Target, a predicted Ni,Fe-hydrogenase maturation factor from Clostridium: MKAKVIALGNILMEDDGIGIRILENIKEELTHNNVESISGETDVEYCISQVKDGDFIFIIDASYNGKVPGTITVASLQDYKCKKKYYTQHSYSFIDLIGVYYKSLTGFIIEIEAASISFKLGLSHNLQNKLKSISKDVLKNIFLRLNDRAWEEK

Starting minibinder, 65 residues: MRLKIIINVKGENPTVEELEKALEQLSEQAPDLSKEEQLKVADLFLKEVKIRPGAGEIIIYIDVN

The two are predicted to dock like this:
Amino acid sequence: MKAKVIALGNILMEDDGIGIRILENIKEELTHNNVESISGETDVEYCISQVKDGDFIFIIDASYNGKVPGTITVASLQDYKCKKKYYTQHSYSFIDLIGVYYKSLTGFIIEIEAASISFKLGLSHNLQNKLKSISKDVLKNIFLRLNDRAWEEK
Amino acid sequence: MRLKIIINVKGENPTVEELEKALEQLSEQAPDLSKEEQLKVADLFLKEVKIRPGAGEIIIYIDVN
Repeated sequence: MKAKVIALGNILMEDDGIGIRILENIKEELTHNNVESISGETDVEYCISQVKDGDFIFIIDASYNGKVPGTITVASLQDYKCKKKYYTQHSYSFIDLIGVYYKSLTGFIIEIEAASISFKLGLSHNLQNKLKSISKDVLKNIFLRLNDRAWEEK
Repeated sequence: MRLKIIINVKGENPTVEELEKALEQLSEQAPDLSKEEQLKVADLFLKEVKIRPGAGEIIIYIDVN
């Protein structure tokens, strides 16, 4: 089993880039703890190529759920997949495709609520002001789950 | 509809300012796109920019719907 953190999003779309910006902030700490960091952006094929069945993964992405901007929501991959019940696949998303290709992949999705989405390079002032604290909280959440996983595997 | 974005890149990779000028073109040509459509367009634009290394004038066409 290997632990991996995958950031998704497009930095050309304002707060849609929040996952990428967070990964930039936590990458050195992840590396120090033997956690691989993957800047997946919007390249689903690249993300799939970086993951193996049995990996323990964290996905960092923006959310658009009308919550207070900067709100961090963590869900297991299993819980997230169970909430998507549509007749047709609406998008090429990394999560949908890994469910097709991998049977033993486990982990969590860490969503950061966006304040604003537009054709703009860089975060909104709202998320930019919160970025440092959000990055620290995301890192804490990752290490909490990694510690829990290591205990369970004993 | 088809969007046309022109980027004049001075180095091997676009600068922040060059990308911002390209994003202004997208905003001007596509004011009525939904947020979902804007995200899709931006994804296609990002992919095109990354596969065209080098200096010069780069013309990118993006088909919407």

The site consists mostly of target loops, including N10, L12, M13, E41, T42 and the stretch from I117 to L121, along with D16 in a helix. The binder faces it with two helices. All structures and binding effects here come from computation, and none has been measured.

## Design 1

Q: What does L26V+K47Y do to the starting binder?

A: It is predicted to bind more weakly. Binder L26, in helix 1, rests against target F119, while K47, in helix 2, only grazes target T42. The variant has no reliable pose, so neither swap can be singled out. The starting design remains the running best.

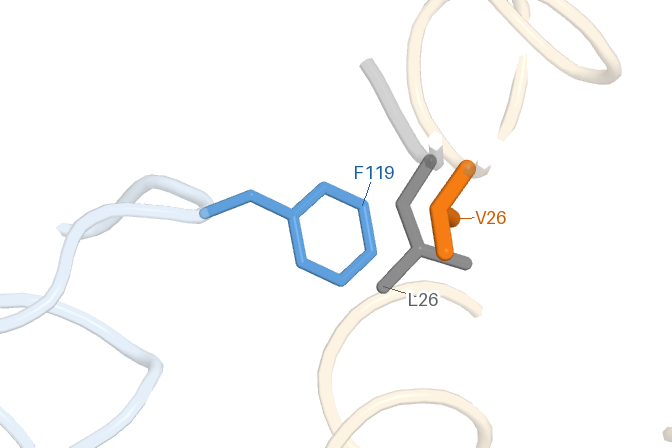
L26V beside target F119, with the old side chain gray, the new one orange and target residues blue, as in all the close-ups. In every panel, a dashed line is a polar contact in that particular model; the text follows the consensus of the predictions, so the two can differ.

## Design 2

Q: How does V16D+R52M fare?

A: The pair is predicted to be beneficial and becomes the running best. Binder position 16, in helix 1, touches target L121 as either valine or aspartate. Loop position 52 has no lasting target contact before or after, so the contacts do not explain the gain.

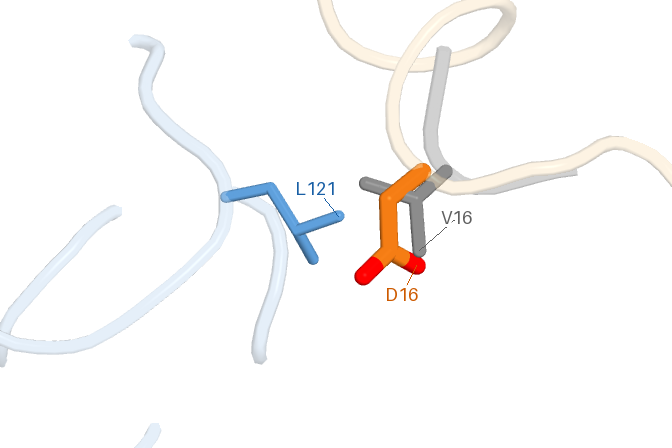
V16D with target L121.

## Design 3

Q: What follows from E20D+L26I, both in helix 1?

A: A predicted loss, so the running best stands. The shorter D20 only brushes target L121, where E20 packed against it, while I26 still meets target F119. Reduced reach at 20 or the branching of isoleucine could each be responsible.

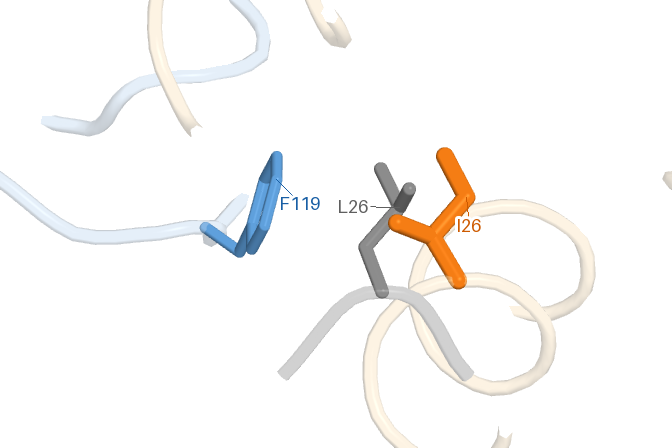
L26I with target F119.

## Design 4

Q: What is the effect of L23M+L26Y?

A: The design is predicted to bind much more weakly and is set aside. M23 keeps the leucine's contacts with target L12, F119, K120 and L121, and Y26 still touches F119. With these partners unchanged, the cause is unclear, though the new shapes may fit the greasy patch less well.

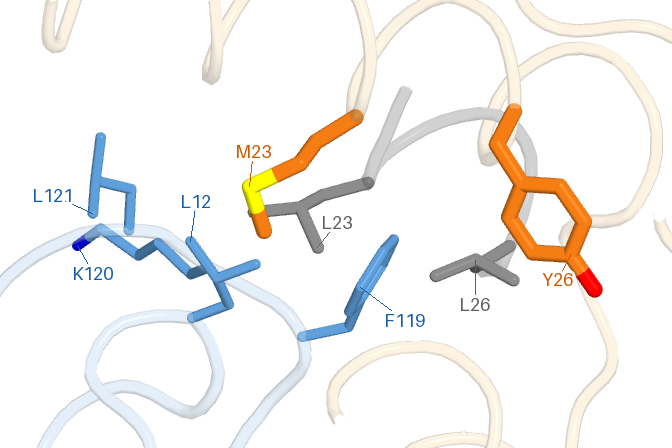
L23M+L26Y among target L12, F119, K120 and L121.

## Design 5

Q: What does L26Q do alone?

A: It is predicted to be severely damaging and is dropped. The model no longer places the binder with confidence. Leucine offered target F119 a nonpolar surface, and a polar amide is probably a poor substitute beside that aromatic ring.

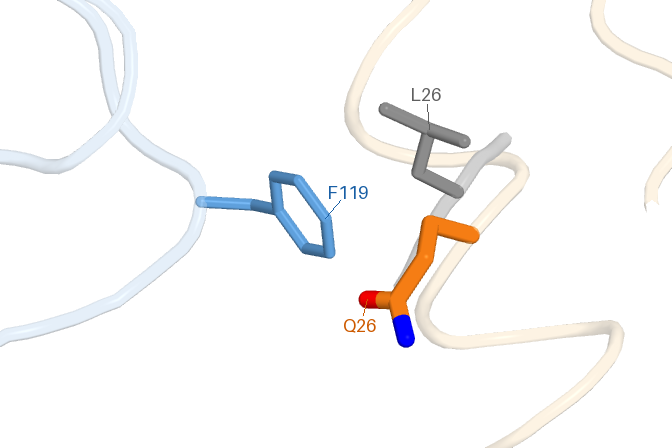
L26Q with target F119.

## Design 6

Q: How does A42S+D43S, in helix 2, compare with the running best?

A: Weaker binding is predicted, and neither swap is kept. Binder A42 makes a backbone hydrogen bond to target N10 and touches M13 and F119, whereas S42 bonds to N10 and touches L12. S43 bonds to target N10 and T42 and removes a like-charge approach to target D16. That looks favorable, but binder V41 loses target F119 and L46 loses N10, so altered packing may outweigh it.

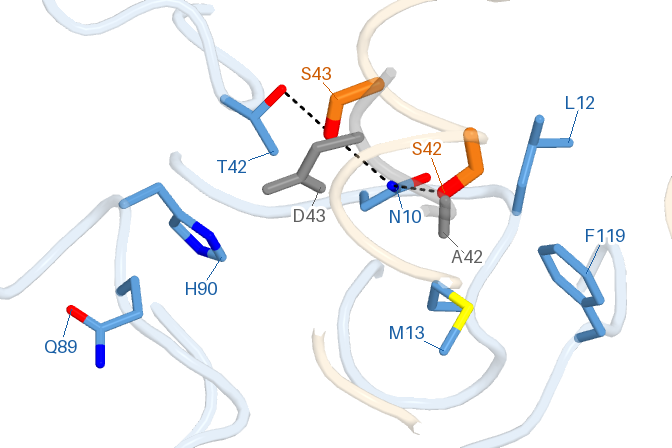
A42S+D43S with target N10, L12, M13, T42, Q89, H90 and F119.

## Design 7

Q: What happens with D16K+L26Q in the binder's first helix?

A: The result is a large predicted loss, and the running best holds. The old residues touched target L121 and F119 respectively, but the variant has no trustworthy pose. L26Q alone does similar harm, so little can be learned about the lysine.

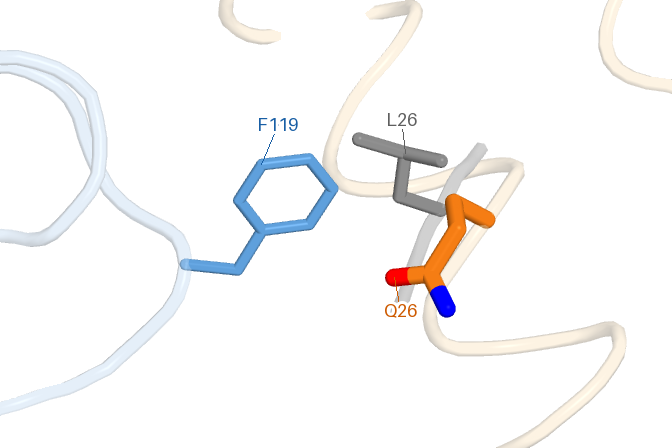
L26Q with target F119.

## Design 8

Q: What does V41I change?

A: It is predicted to be neutral and is not adopted. Both side chains pack against target F119 from helix 2. The extra carbon apparently finds room without adding anything useful.

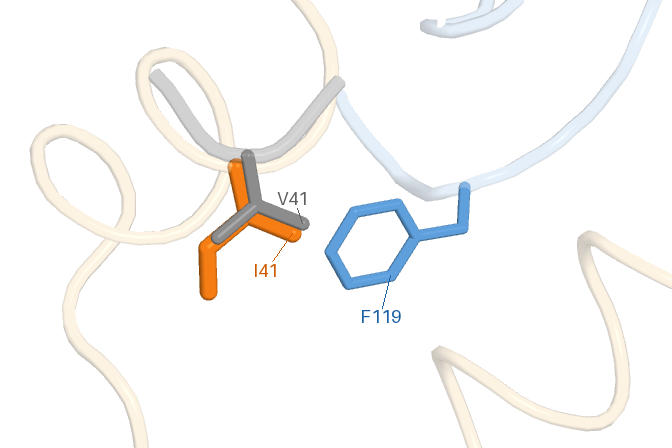
V41I with target F119.

## Design 9

Q: How does the binder respond to S27M+Q38H?

A: The pair is predicted to be strongly deleterious and is discarded. Binder S27 skims target F119 from helix 1, and Q38 lies against it from helix 2. No dependable pose remains. A long methionine or a rigid imidazole could crowd the ring, but their effects cannot be separated.

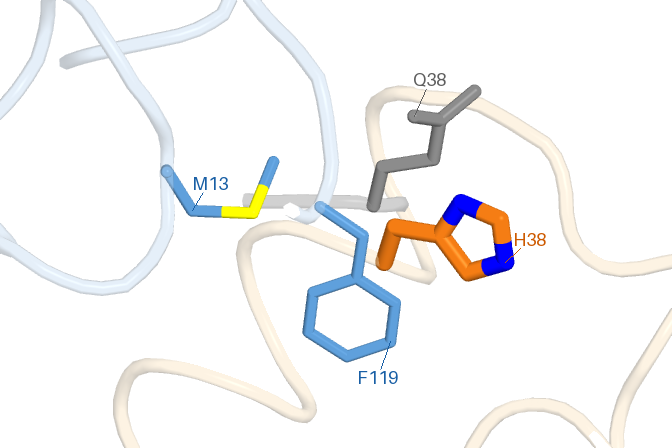
Q38H with target M13 and F119.

## Design 10

Q: What is the outcome of L46F?

A: The swap is predicted to be tolerated, with no clear gain, so leucine stays. In helix 2, F46 keeps the contacts with target N10, L12 and E41 and adds I11. Binder D43 also shifts its hydrogen bond from target N10 to T42. There seems to be space for a ring here, but little reward.

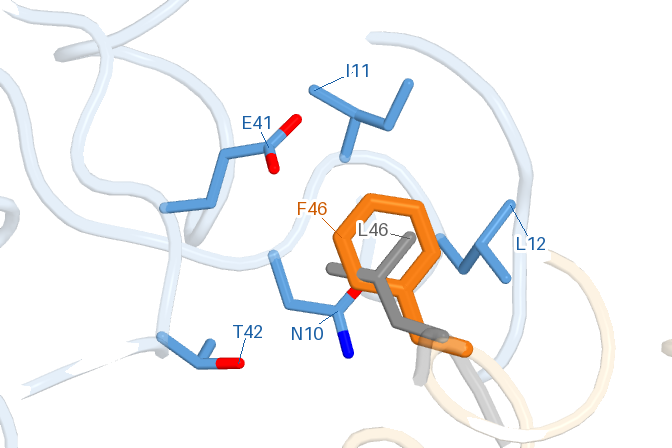
L46F with target N10, I11, L12, E41 and T42.

## Design 11

Q: What comes of Q38M+A42L?

A: Far weaker binding is predicted, leaving the running best in place. The variant cannot be posed reliably. Binder A42 sits close enough for its backbone to bond to target N10, so leucine may not fit, although the loss of Q38 against target F119 could also matter.

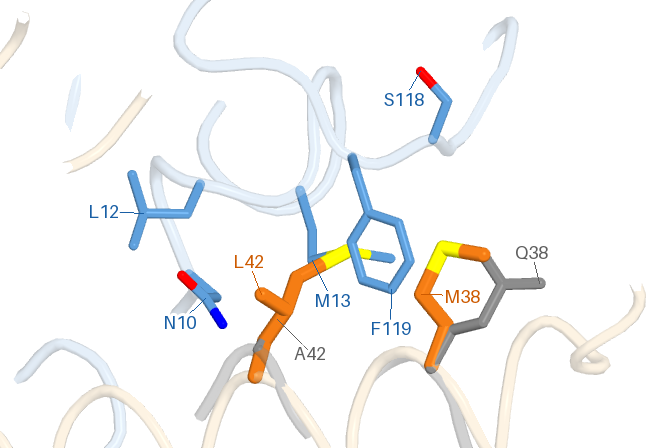
Q38M+A42L with target N10, L12, M13, S118 and F119.

## Design 12

Q: How does A42G+I51K turn out?

A: It is predicted to bind more tightly and becomes the running best. G42 keeps the backbone hydrogen bond to target N10 while giving up alanine's contacts with M13 and F119. Position 51, in helix 2, makes no regular target contact either way. Glycine may let the helix settle more comfortably against the target loop, but the gain belongs to the pair.

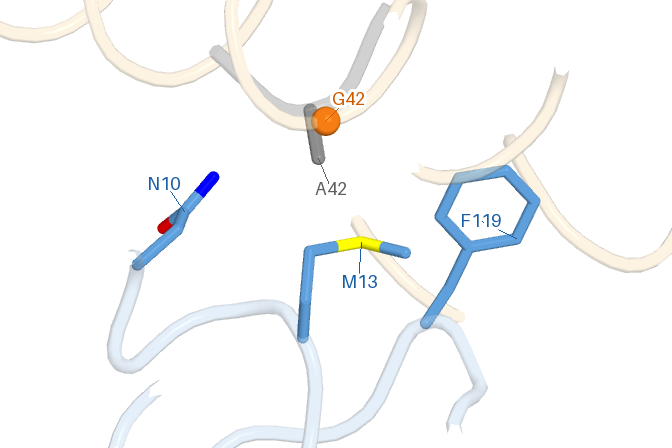
A42G with target N10, M13 and F119.

## Design 13

Q: What does S27L+G42N do?

A: It brings a large predicted loss and is not kept. The variant's placement is uncertain. Asparagine adds bulk where binder G42 meets target N10, consistent with a cramped position, though leucine at 27 might also crowd target F119.

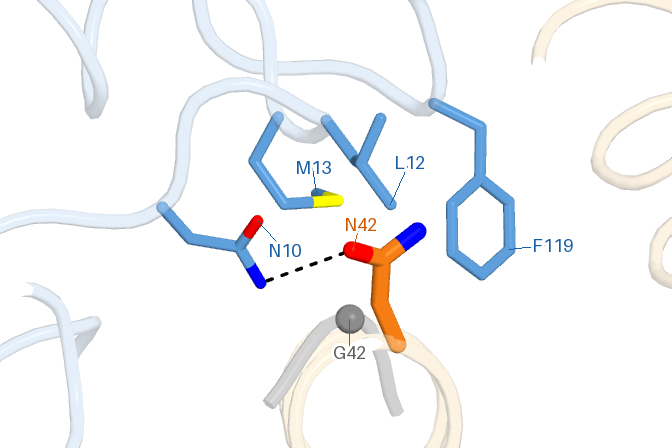
G42N with target N10, L12, M13 and F119.

## Design 14

Q: What is the effect of L19G+E36S?

A: The pair is predicted to be deleterious, and the running best is unchanged. G19 loses the leucine's faint contact with target L12, while position 36 has no stable target partner in either form. Removing a leucine from helix 1 may loosen the binder's own fold.

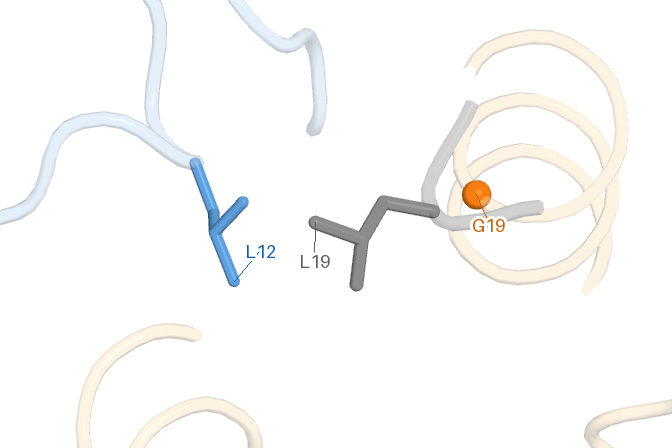
L19G with target L12.

## Design 15

Q: How does E20L+Q38M fare?

A: It is predicted to bind more weakly and is left behind. M38 still packs against target F119, but L20 makes only glancing contact with target L121. As with aspartate, a side chain shorter than glutamate may fall short at 20, though neither was tested alone.

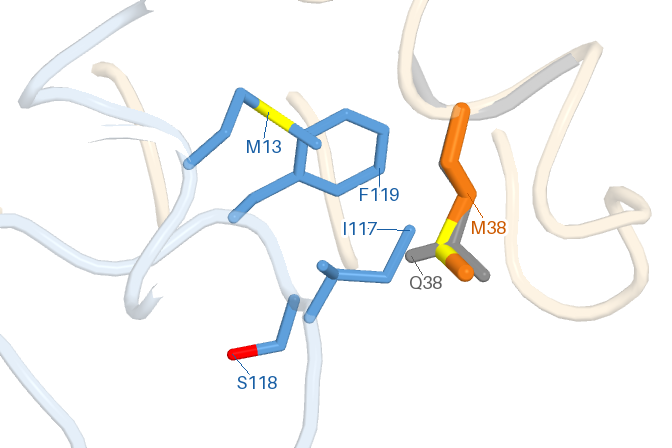
Q38M with target M13, I117, S118 and F119.

## Design 16

Q: What does S27V do alone?

A: It is predicted to be advantageous and becomes the running best. Serine hardly reached target F119, whereas valine packs against it. A compact nonpolar group probably completes the cover around the ring. The longer methionine and leucine came with large predicted losses, but each alongside another swap.

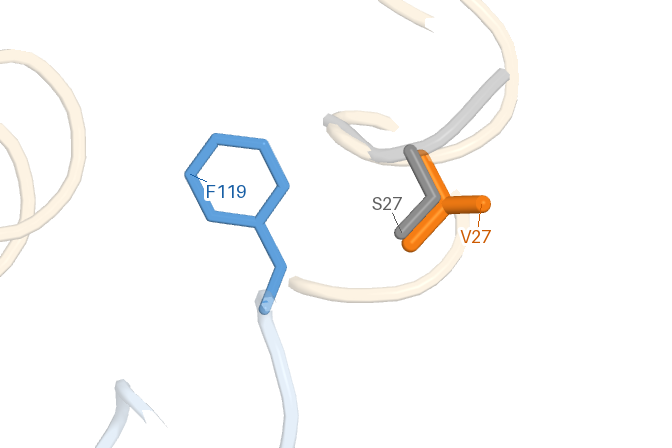
S27V with target F119.

## Design 17

Q: What follows from P31K+E37L?

A: Binding is predicted to be much weaker, so both swaps are dropped. Neither binder P31, in the loop between the helices, nor E37, in helix 2, touches the target consistently, yet the variant has no credible pose. An indirect effect on the binder's shape is plausible.

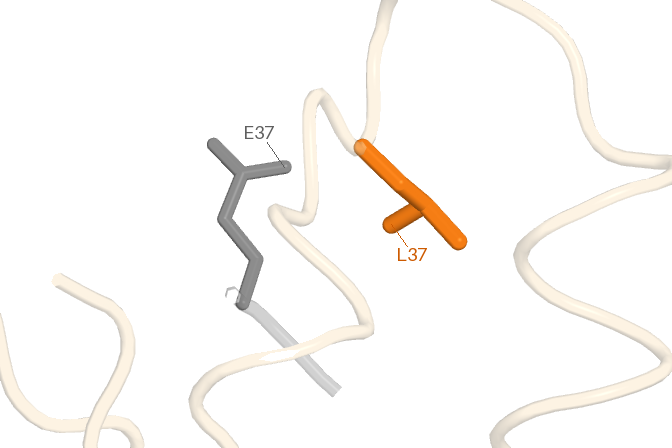
E37L, with the variant laid onto the earlier design's pose and no target residue close enough to draw.

## Design 18

Q: And E37L by itself?

A: It gives a predicted loss, smaller than the pair's, and is not adopted. L37 stays clear of the target, but binder L33 loses target F119, and binder D43 trades its bond to target T42 for N10 and approaches the like charge of target D16. These shifts may explain the loss, and the comparison suggests P31K adds harm of its own.

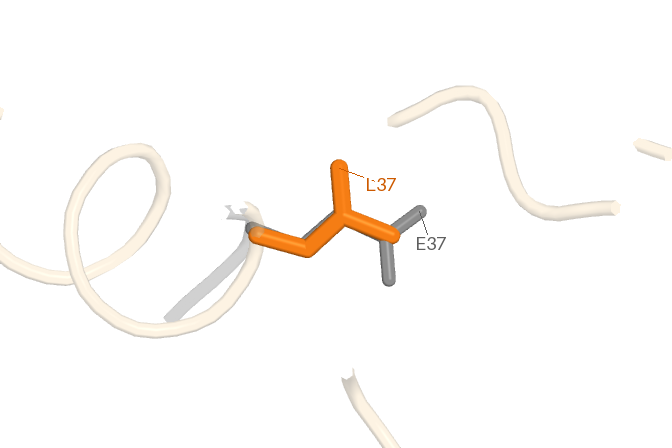
E37L, with no target residue close enough to draw.

## Design 19

Q: What happens when the binder takes D16A+L46Y?

A: The pair is predicted to be highly damaging, and the running best stays. Binder A16 scarcely reaches target L121. Y46 keeps target N10 and L12, adds I11 and E41, and hydrogen bonds to E41. Since phenylalanine was tolerated at 46, the hydroxyl or the change at 16 is a likelier cause than the ring.

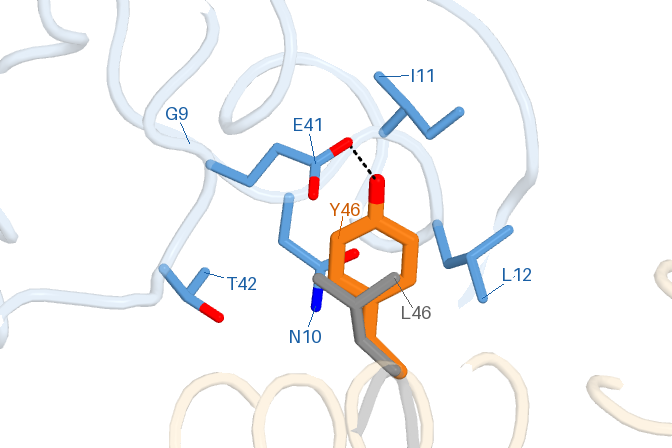
L46Y with target G9, N10, I11, L12, E41 and T42.

## The overall best

Design 16 is the best, carrying V16D+S27V+A42G+I51K+R52M. It is predicted to bind much more tightly than the start, with a confidently modelled interface.

Final sequence: MRLKIIINVKGENPTDEELEKALEQLVEQAPDLSKEEQLKVGDLFLKEVKKMPGAGEIIIYIDVN

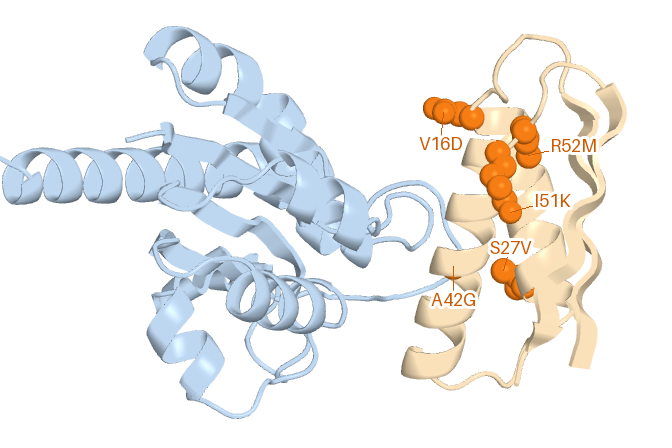
The final complex, with the target pale blue, the binder pale orange and side chains that differ from the start as orange spheres.

## What this target wants

The predictions favor a snug, largely nonpolar cradle for target F119, built from binder L23, L26, V27, L33, Q38 and V41. Leucine is preferred at 26, compact valine helps at 27, and valine or isoleucine serves at 41. Binder L23, F45 and L46 cover target L12, with phenylalanine also tolerated at 46, and L39 meets target I117.

At the edges, binder D16 and E20 reach target L121, D43 hydrogen bonds to target T42, and K50 forms a salt bridge with target E41. Position 42 appears to need a minimal residue, with its backbone bonded to target N10.

The models argue against glutamine at 26 and, less conclusively, against bulk at 27 or 42 and shorter side chains at 20. They also favor keeping binder P31 and E37, although neither holds on to the target directly.